Side-chain preferences of a nanobody modelled against a DUF2914 domain

Trp95 is the only tryptophan in the site considered here, a surface of the DUF2914 domain-containing protein from Desulfobacterales. It lies where a loop formed by Pro92, Pro93 and Asn94 runs into a strand.The target sequence is: MIVICALLCTGLLFIDPYKGNAQPPDVVLSHAVICESIQSYQPVNPAVVFSMARGEVFCFSHFDPVRIKTPIFHKWYKQDKLIFTMRLVLTPPNWSSFSRIQLRDADKGPWRVEIQDVDGNRLKTLRFSITD

The starting nanobody is: EVQLVESGGGLVQPGGSLRLSCAASGRTFRIQAVGWFRQAPGKGRELVASISWGSGSTYYPDSVEGRFTISRDNAKRMVYLQMNSLRAEDTAVYYCAARILSEDGPPEWYWGQGTQVTVSS

The two are predicted to dock like this:
Amino acid sequence: MIVICALLCTGLLFIDPYKGNAQPPDVVLSHAVICESIQSYQPVNPAVVFSMARGEVFCFSHFDPVRIKTPIFHKWYKQDKLIFTMRLVLTPPNWSSFSRIQLRDADKGPWRVEIQDVDGNRLKTLRFSITD
Amino acid sequence: EVQLVESGGGLVQPGGSLRLSCAASGRTFRIQAVGWFRQAPGKGRELVASISWGSGSTYYPDSVEGRFTISRDNAKRMVYLQMNSLRAEDTAVYYCAARILSEDGPPEWYWGQGTQVTVSS
């Protein structure tokens, strides 16, 4: 049994963050962005507004720790409609992944990427827009 | 760019212990993870322990869980593998390896020269 540190800090019992039966999560998202490109497996020029003229846009995510080999998913939505799901396998002890879309004239407007674990839990939502 | 040098291998009896060391030099800021791999004669290389350079989280396959412990000292640029309760099937060449941000592709493991561990009665 592990006692949660937050409770001790508020005048209740707390230790090294947890628990009745809490387990450390299998994967922890440490960094995620939408960006213009990937170089050396790192995001370049993260932003929230992107020009159609670039032709593509990337979603980058880094997980640390990764405690087991397991997939995560980048779910791309255009105007709240799911367009594309990318399954990305993470490998211990940490892992970086990315996905991309190619932009067409009809792709202007609001977008988001939801990053989900294998159980469907939403770990992050990254919102952006495509303009001229 | 990154250089890795292993030491600490040798001959040990079953049930014994060894501690392997790995000294990292060069552009160590590019390291994402360090691992120990082993290769027995006629077999492929297998990961036996790894550690995240960022978080310090560790990973072990079932075959060594509870017997091997990886640790690091980032200030000294050292990584260690403590091997306890050694068995004959642990006999192999052990390699320190770093997973490094590459210039043009996915991160790849870069290997040291290897150190022999022999477990025999």

Residues are numbered sequentially along each chain, without an antibody numbering scheme. All structures and outcomes described here are predictions, and none comes from experiment.

In the starting model, the target loop is surrounded by the nanobody. Binder Ala33, Ser50 and Ser52 rest against target Pro93, and binder Tyr59 against target Pro92. Target Asn94 forms hydrogen bonds with binder Ser52, Arg99 and the backbone of Gln32, while target Asp64 bonds with binder Ser52 and Ser55. The binder's CDR3 loop also reaches target Tyr41, Gln42 and Trp95. Each mutant is made from, and compared with, the best design so far, called the template.

The first mutant, S57L in CDR2, ranks far worse. Binder Ser57 lies against target Pro65, whereas with leucine the nanobody has no reliable placement. The space beside the proline may be too small for a branched hydrocarbon side chain.

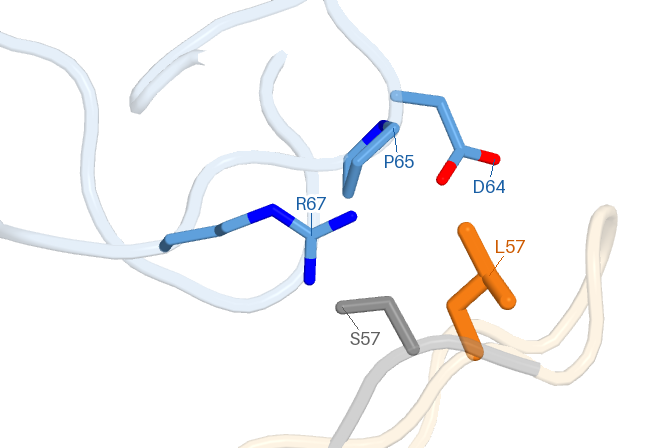
S57L beside target Asp64, Pro65 and Arg67, with the old side chain in gray, the new one in orange and target residues in blue. Throughout, dashed lines are the polar contacts of just the one model drawn; some don't hold up in repeat predictions, and the text doesn't count them.

S102M, in CDR3, is predicted to be tolerated, ranking about level with the template. The serine only grazes target Ser40, and the methionine forms a hydrogen bond to it through its backbone. The longer side chain adds no evident contact of its own, and the replacement is not kept.

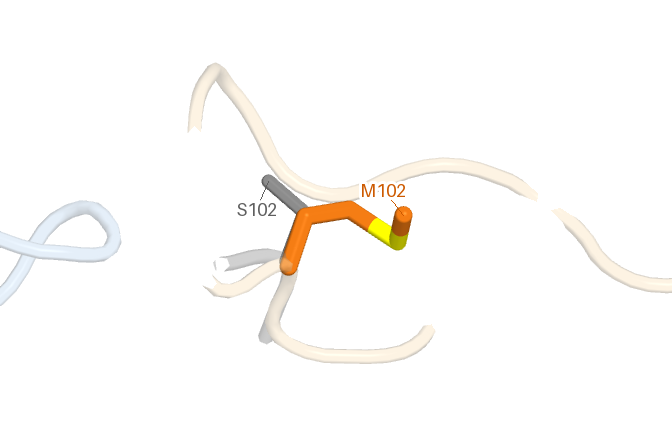
S102M, with no target residue near enough to be drawn.

With Q32Y in CDR1, predicted binding is much weaker. The backbone of binder Gln32 bonds to target Asn94, but the tyrosine mutant yields no dependable complex. A rigid aromatic ring probably fits poorly where a flexible polar chain sat.

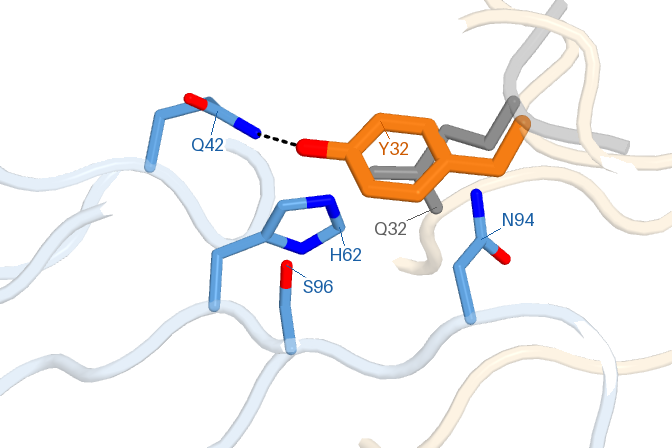
Q32Y among target Gln42, His62, Asn94 and Ser96.

The CDR2 replacement I51Y comes out far behind in the prediction. Binder Ile51 has only marginal contact with target Pro93, and the mutant cannot be placed with confidence. This position usually faces the nanobody core, so tyrosine may displace the flanking serines that meet the proline.

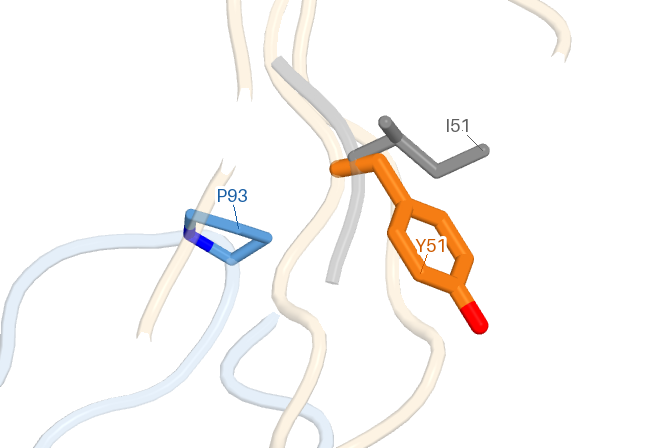
I51Y near target Pro93, with the mutant laid onto the template's pose.

The double mutant Q32E with P107H ranks better. Binder Glu32 keeps the backbone bond to target Asn94 and adds a hydrogen bond to the backbone of target Ser96. In CDR3, Pro107 rested on target Tyr41; histidine retains that contact, extends to target Trp95 and Ser96, and also bonds to the Ser96 backbone. Both polar side chains appear to satisfy exposed backbone groups on the strand, though their contributions cannot be separated. This mutant becomes the template.

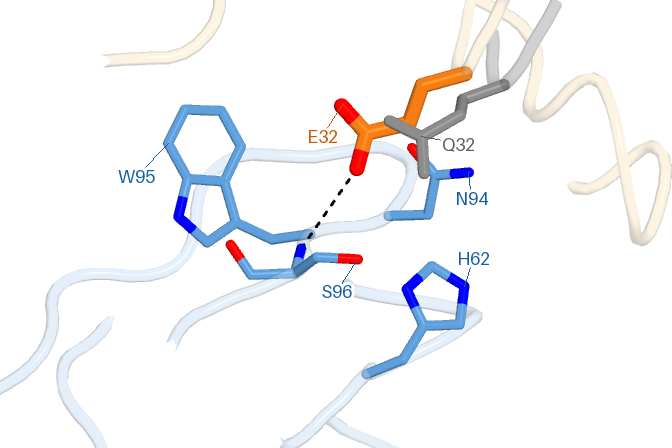
Q32E with target His62, Asn94, Trp95 and Ser96.

The predicted effect of S102G is positive, and it is carried forward. Serine and glycine both merely brush target Ser40 and Tyr41, so the contacts do not explain the gain. Glycine may allow CDR3 a more comfortable backbone conformation.

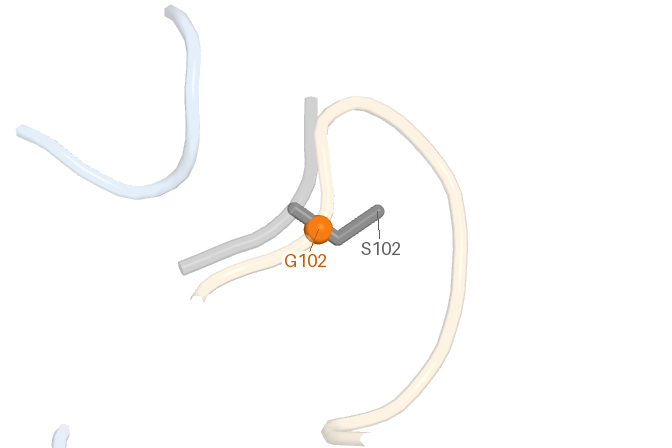
S102G, with no target residue within drawing range.

I100R, also in CDR3, is predicted to be severely damaging. Neither isoleucine nor arginine makes lasting contact with the target in this template, which leaves the loss unexplained. Isoleucine stays.

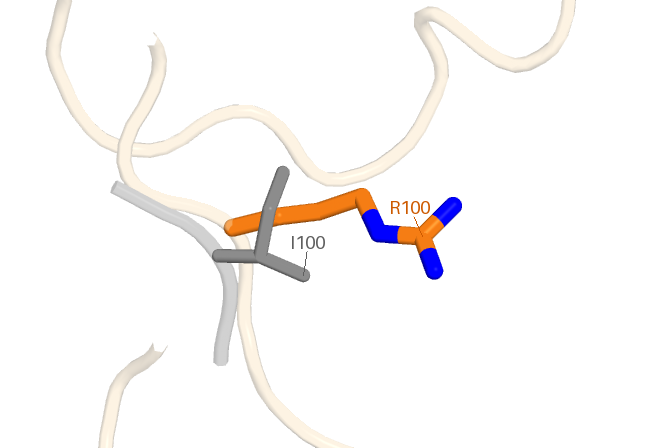
I100R, with no target residue close enough to show.

Combining R30N in CDR1 with G102W gives a mutant that ranks far worse. Binder position 30 has no stable target contact before or after. At position 102, tryptophan skims target Tyr41 and loses glycine's faint contact with target Ser40. Its bulk may distort CDR3 without adding useful packing, but either replacement could be responsible.

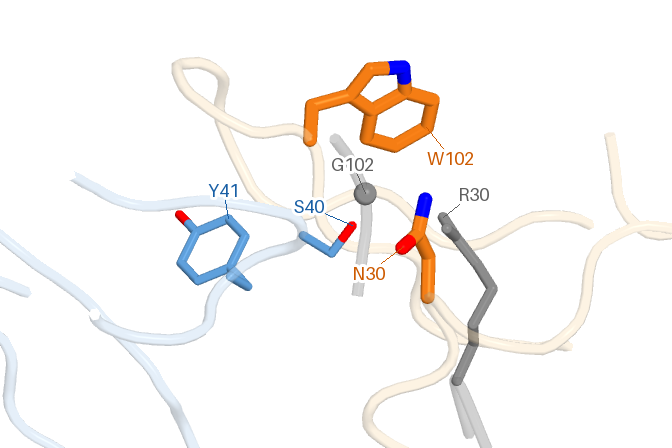
G102W and R30N with target Ser40 and Tyr41.

Predicted binding is much weaker for S52T in CDR2. Binder Ser52 sits against target Pro93 and Asn94 and forms hydrogen bonds with Asp64 and Asn94; with threonine, no trustworthy arrangement emerges. Since the hydroxyl is retained, the likely difficulty is the extra methyl group in a confined space.

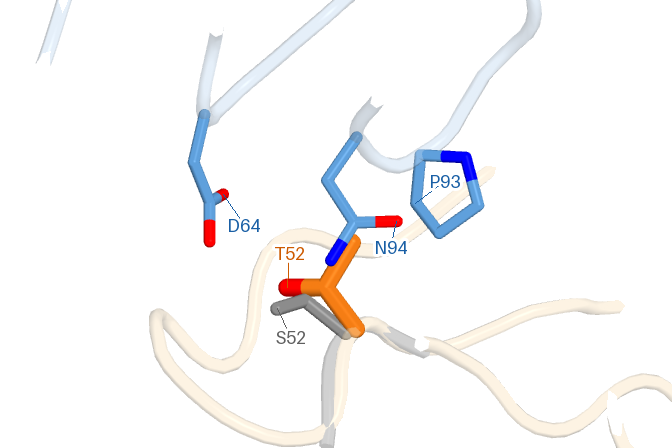
S52T laid onto the template's pose, beside target Asp64, Pro93 and Asn94.

R30G together with P106E comes out ahead in the prediction. Binder Gly30 lightly touches target Tyr41, where arginine had no lasting contact, and position 106 in CDR3 has no steady partner as either proline or glutamate. The clearer gains lie elsewhere: binder Ile100 now meets target Tyr41, binder Leu101 meets target Ser96, and binder Glu103 meets target Gln39. This suggests that the loops settle differently, through either replacement or both. The pair enters the template.

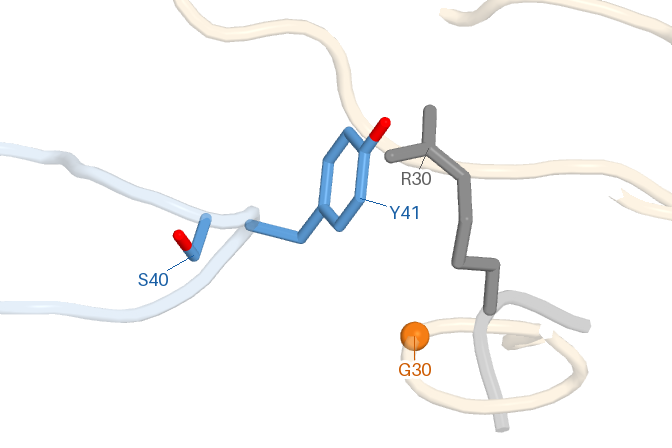
R30G near target Ser40 and Tyr41.

Made again on this template, I100R is predicted to be advantageous and is kept. Arginine lies against target Tyr41, as isoleucine now does, and binder Leu101 gains contact with target Phe98. The long chain and flat, charged tip of arginine generally pair well with an aromatic ring. The same replacement ranked far worse when position 100 did not reach the tyrosine, so its value seems to depend on how the surrounding loops sit.

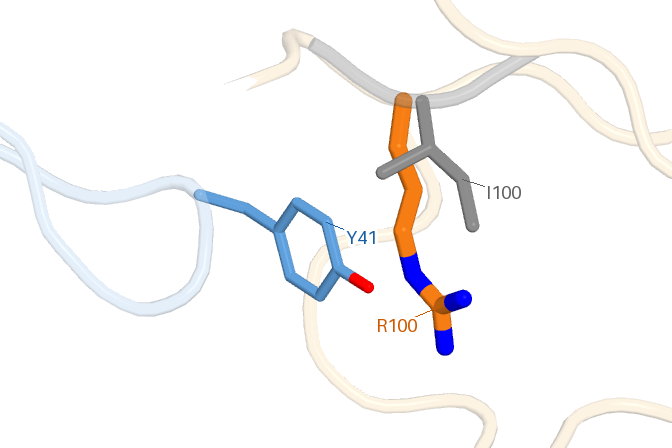
I100R beside target Tyr41.

The mutant carrying Y59G in CDR2 and L101E in CDR3 falls far behind in the prediction. In the template, binder Tyr59 covers target Pro92, and binder Leu101 nestles against target Phe60, Ser96 and Phe98. The mutant has no convincing bound position. Removing a ring from the proline and putting a charge beside the phenylalanines are both plausible causes.

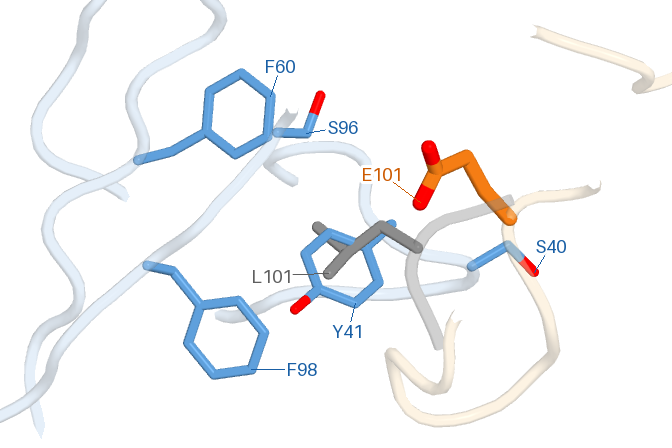
L101E with target Ser40, Tyr41, Phe60, Ser96 and Phe98.

For S52G with Y110F, the predicted effect is neutral, and the template is unchanged. Binder Gly52 gives up the hydrogen bonds to target Asp64 and Asn94 and only grazes Pro93 and Asn94. In CDR3, Phe110 loses the tyrosine's slight contact with target Tyr41, while Leu101 gains target Ser97. Unless these changes offset one another, the comparison with threonine suggests that small size matters more than hydrogen bonding at binder position 52.

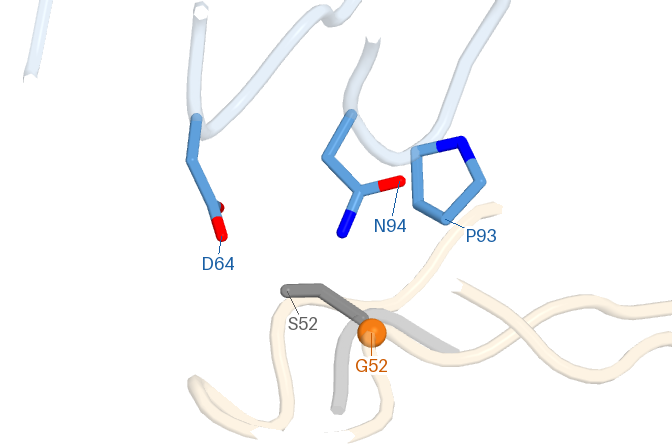
S52G with target Asp64, Pro93 and Asn94.

R99H with G105I, both in CDR3, ranks far worse. Binder His99 still lies against target Trp95 but lacks arginine's hydrogen bonds to the side chain and backbone of target Asn94. Binder Ile105 brushes target Leu88 as well as the Phe98 that glycine already grazed. Elsewhere, binder Leu101 gains target Tyr41, but binder Ser57 and Glu103 lose target Pro65 and Gln39, respectively. Histidine is probably too short to stand in for arginine, although losing the flexible glycine may contribute.

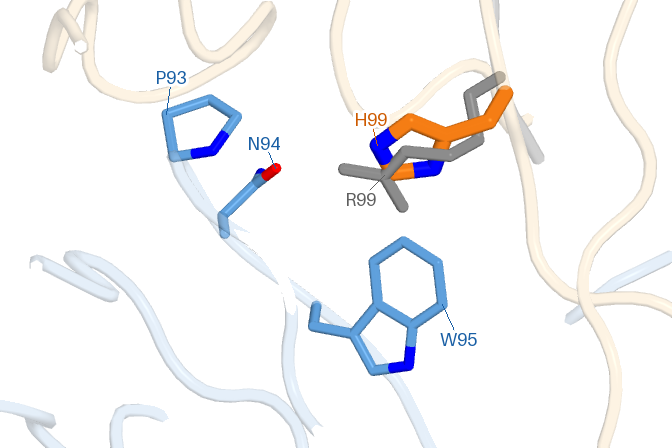
R99H with target Pro93, Asn94 and Trp95.

L101Q weakens predicted binding. Glutamine keeps leucine's contacts with target Ser96 and Phe98 and bonds to the Ser96 backbone, but it loses target Phe60, and binder Glu32 loses its own bond to that backbone. The mutant thus appears to trade one hydrogen bond for another while giving up hydrophobic packing, and leucine is retained.

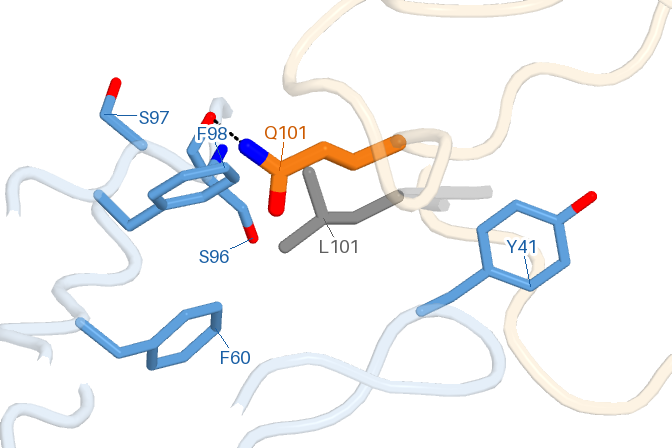
L101Q among target Tyr41, Phe60, Ser96, Ser97 and Phe98.

The best design carries R30G, Q32E, I100R, S102G, P106E and P107H. It ranks far better than the starting nanobody, and its interface is predicted with confidence.

Its sequence is: EVQLVESGGGLVQPGGSLRLSCAASGRTFGIEAVGWFRQAPGKGRELVASISWGSGSTYYPDSVEGRFTISRDNAKRMVYLQMNSLRAEDTAVYYCAARRLGEDGEHEWYWGQGTQVTVSS

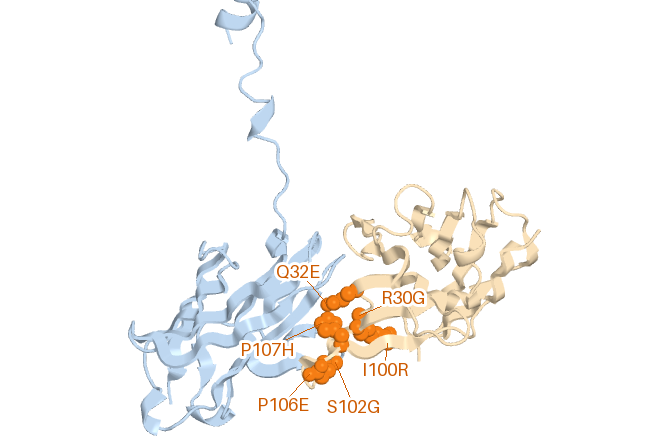
The final complex, with the target in pale blue, the binder in pale orange and side chains that differ from the start as orange spheres.

The predictions favor a binder that holds both the target's Pro92 to Asn94 loop and the strand that follows. Around the loop, they favor small binder residues at positions 52 and 57, with Ile51 left in place. Binder Tyr59 on target Pro92 and binder Arg99 on target Asn94 and Trp95 also seem worth keeping, though each was replaced only as part of a pair. Along the strand, the preferred combination is polar Glu32 and His107, bonding to target Ser96, with hydrophobic Leu101 against target Phe60 and Phe98. Glycine is favored at binder position 102, and arginine at 100 was favored only once Gly30 and Glu106 were present and that position reached target Tyr41.

The predictions argue against added bulk at binder positions 51, 52 and 57, an aromatic ring at 32, and a polar side chain at 101. Paired replacements also cast doubt on a charge at 101 and a tryptophan at 102.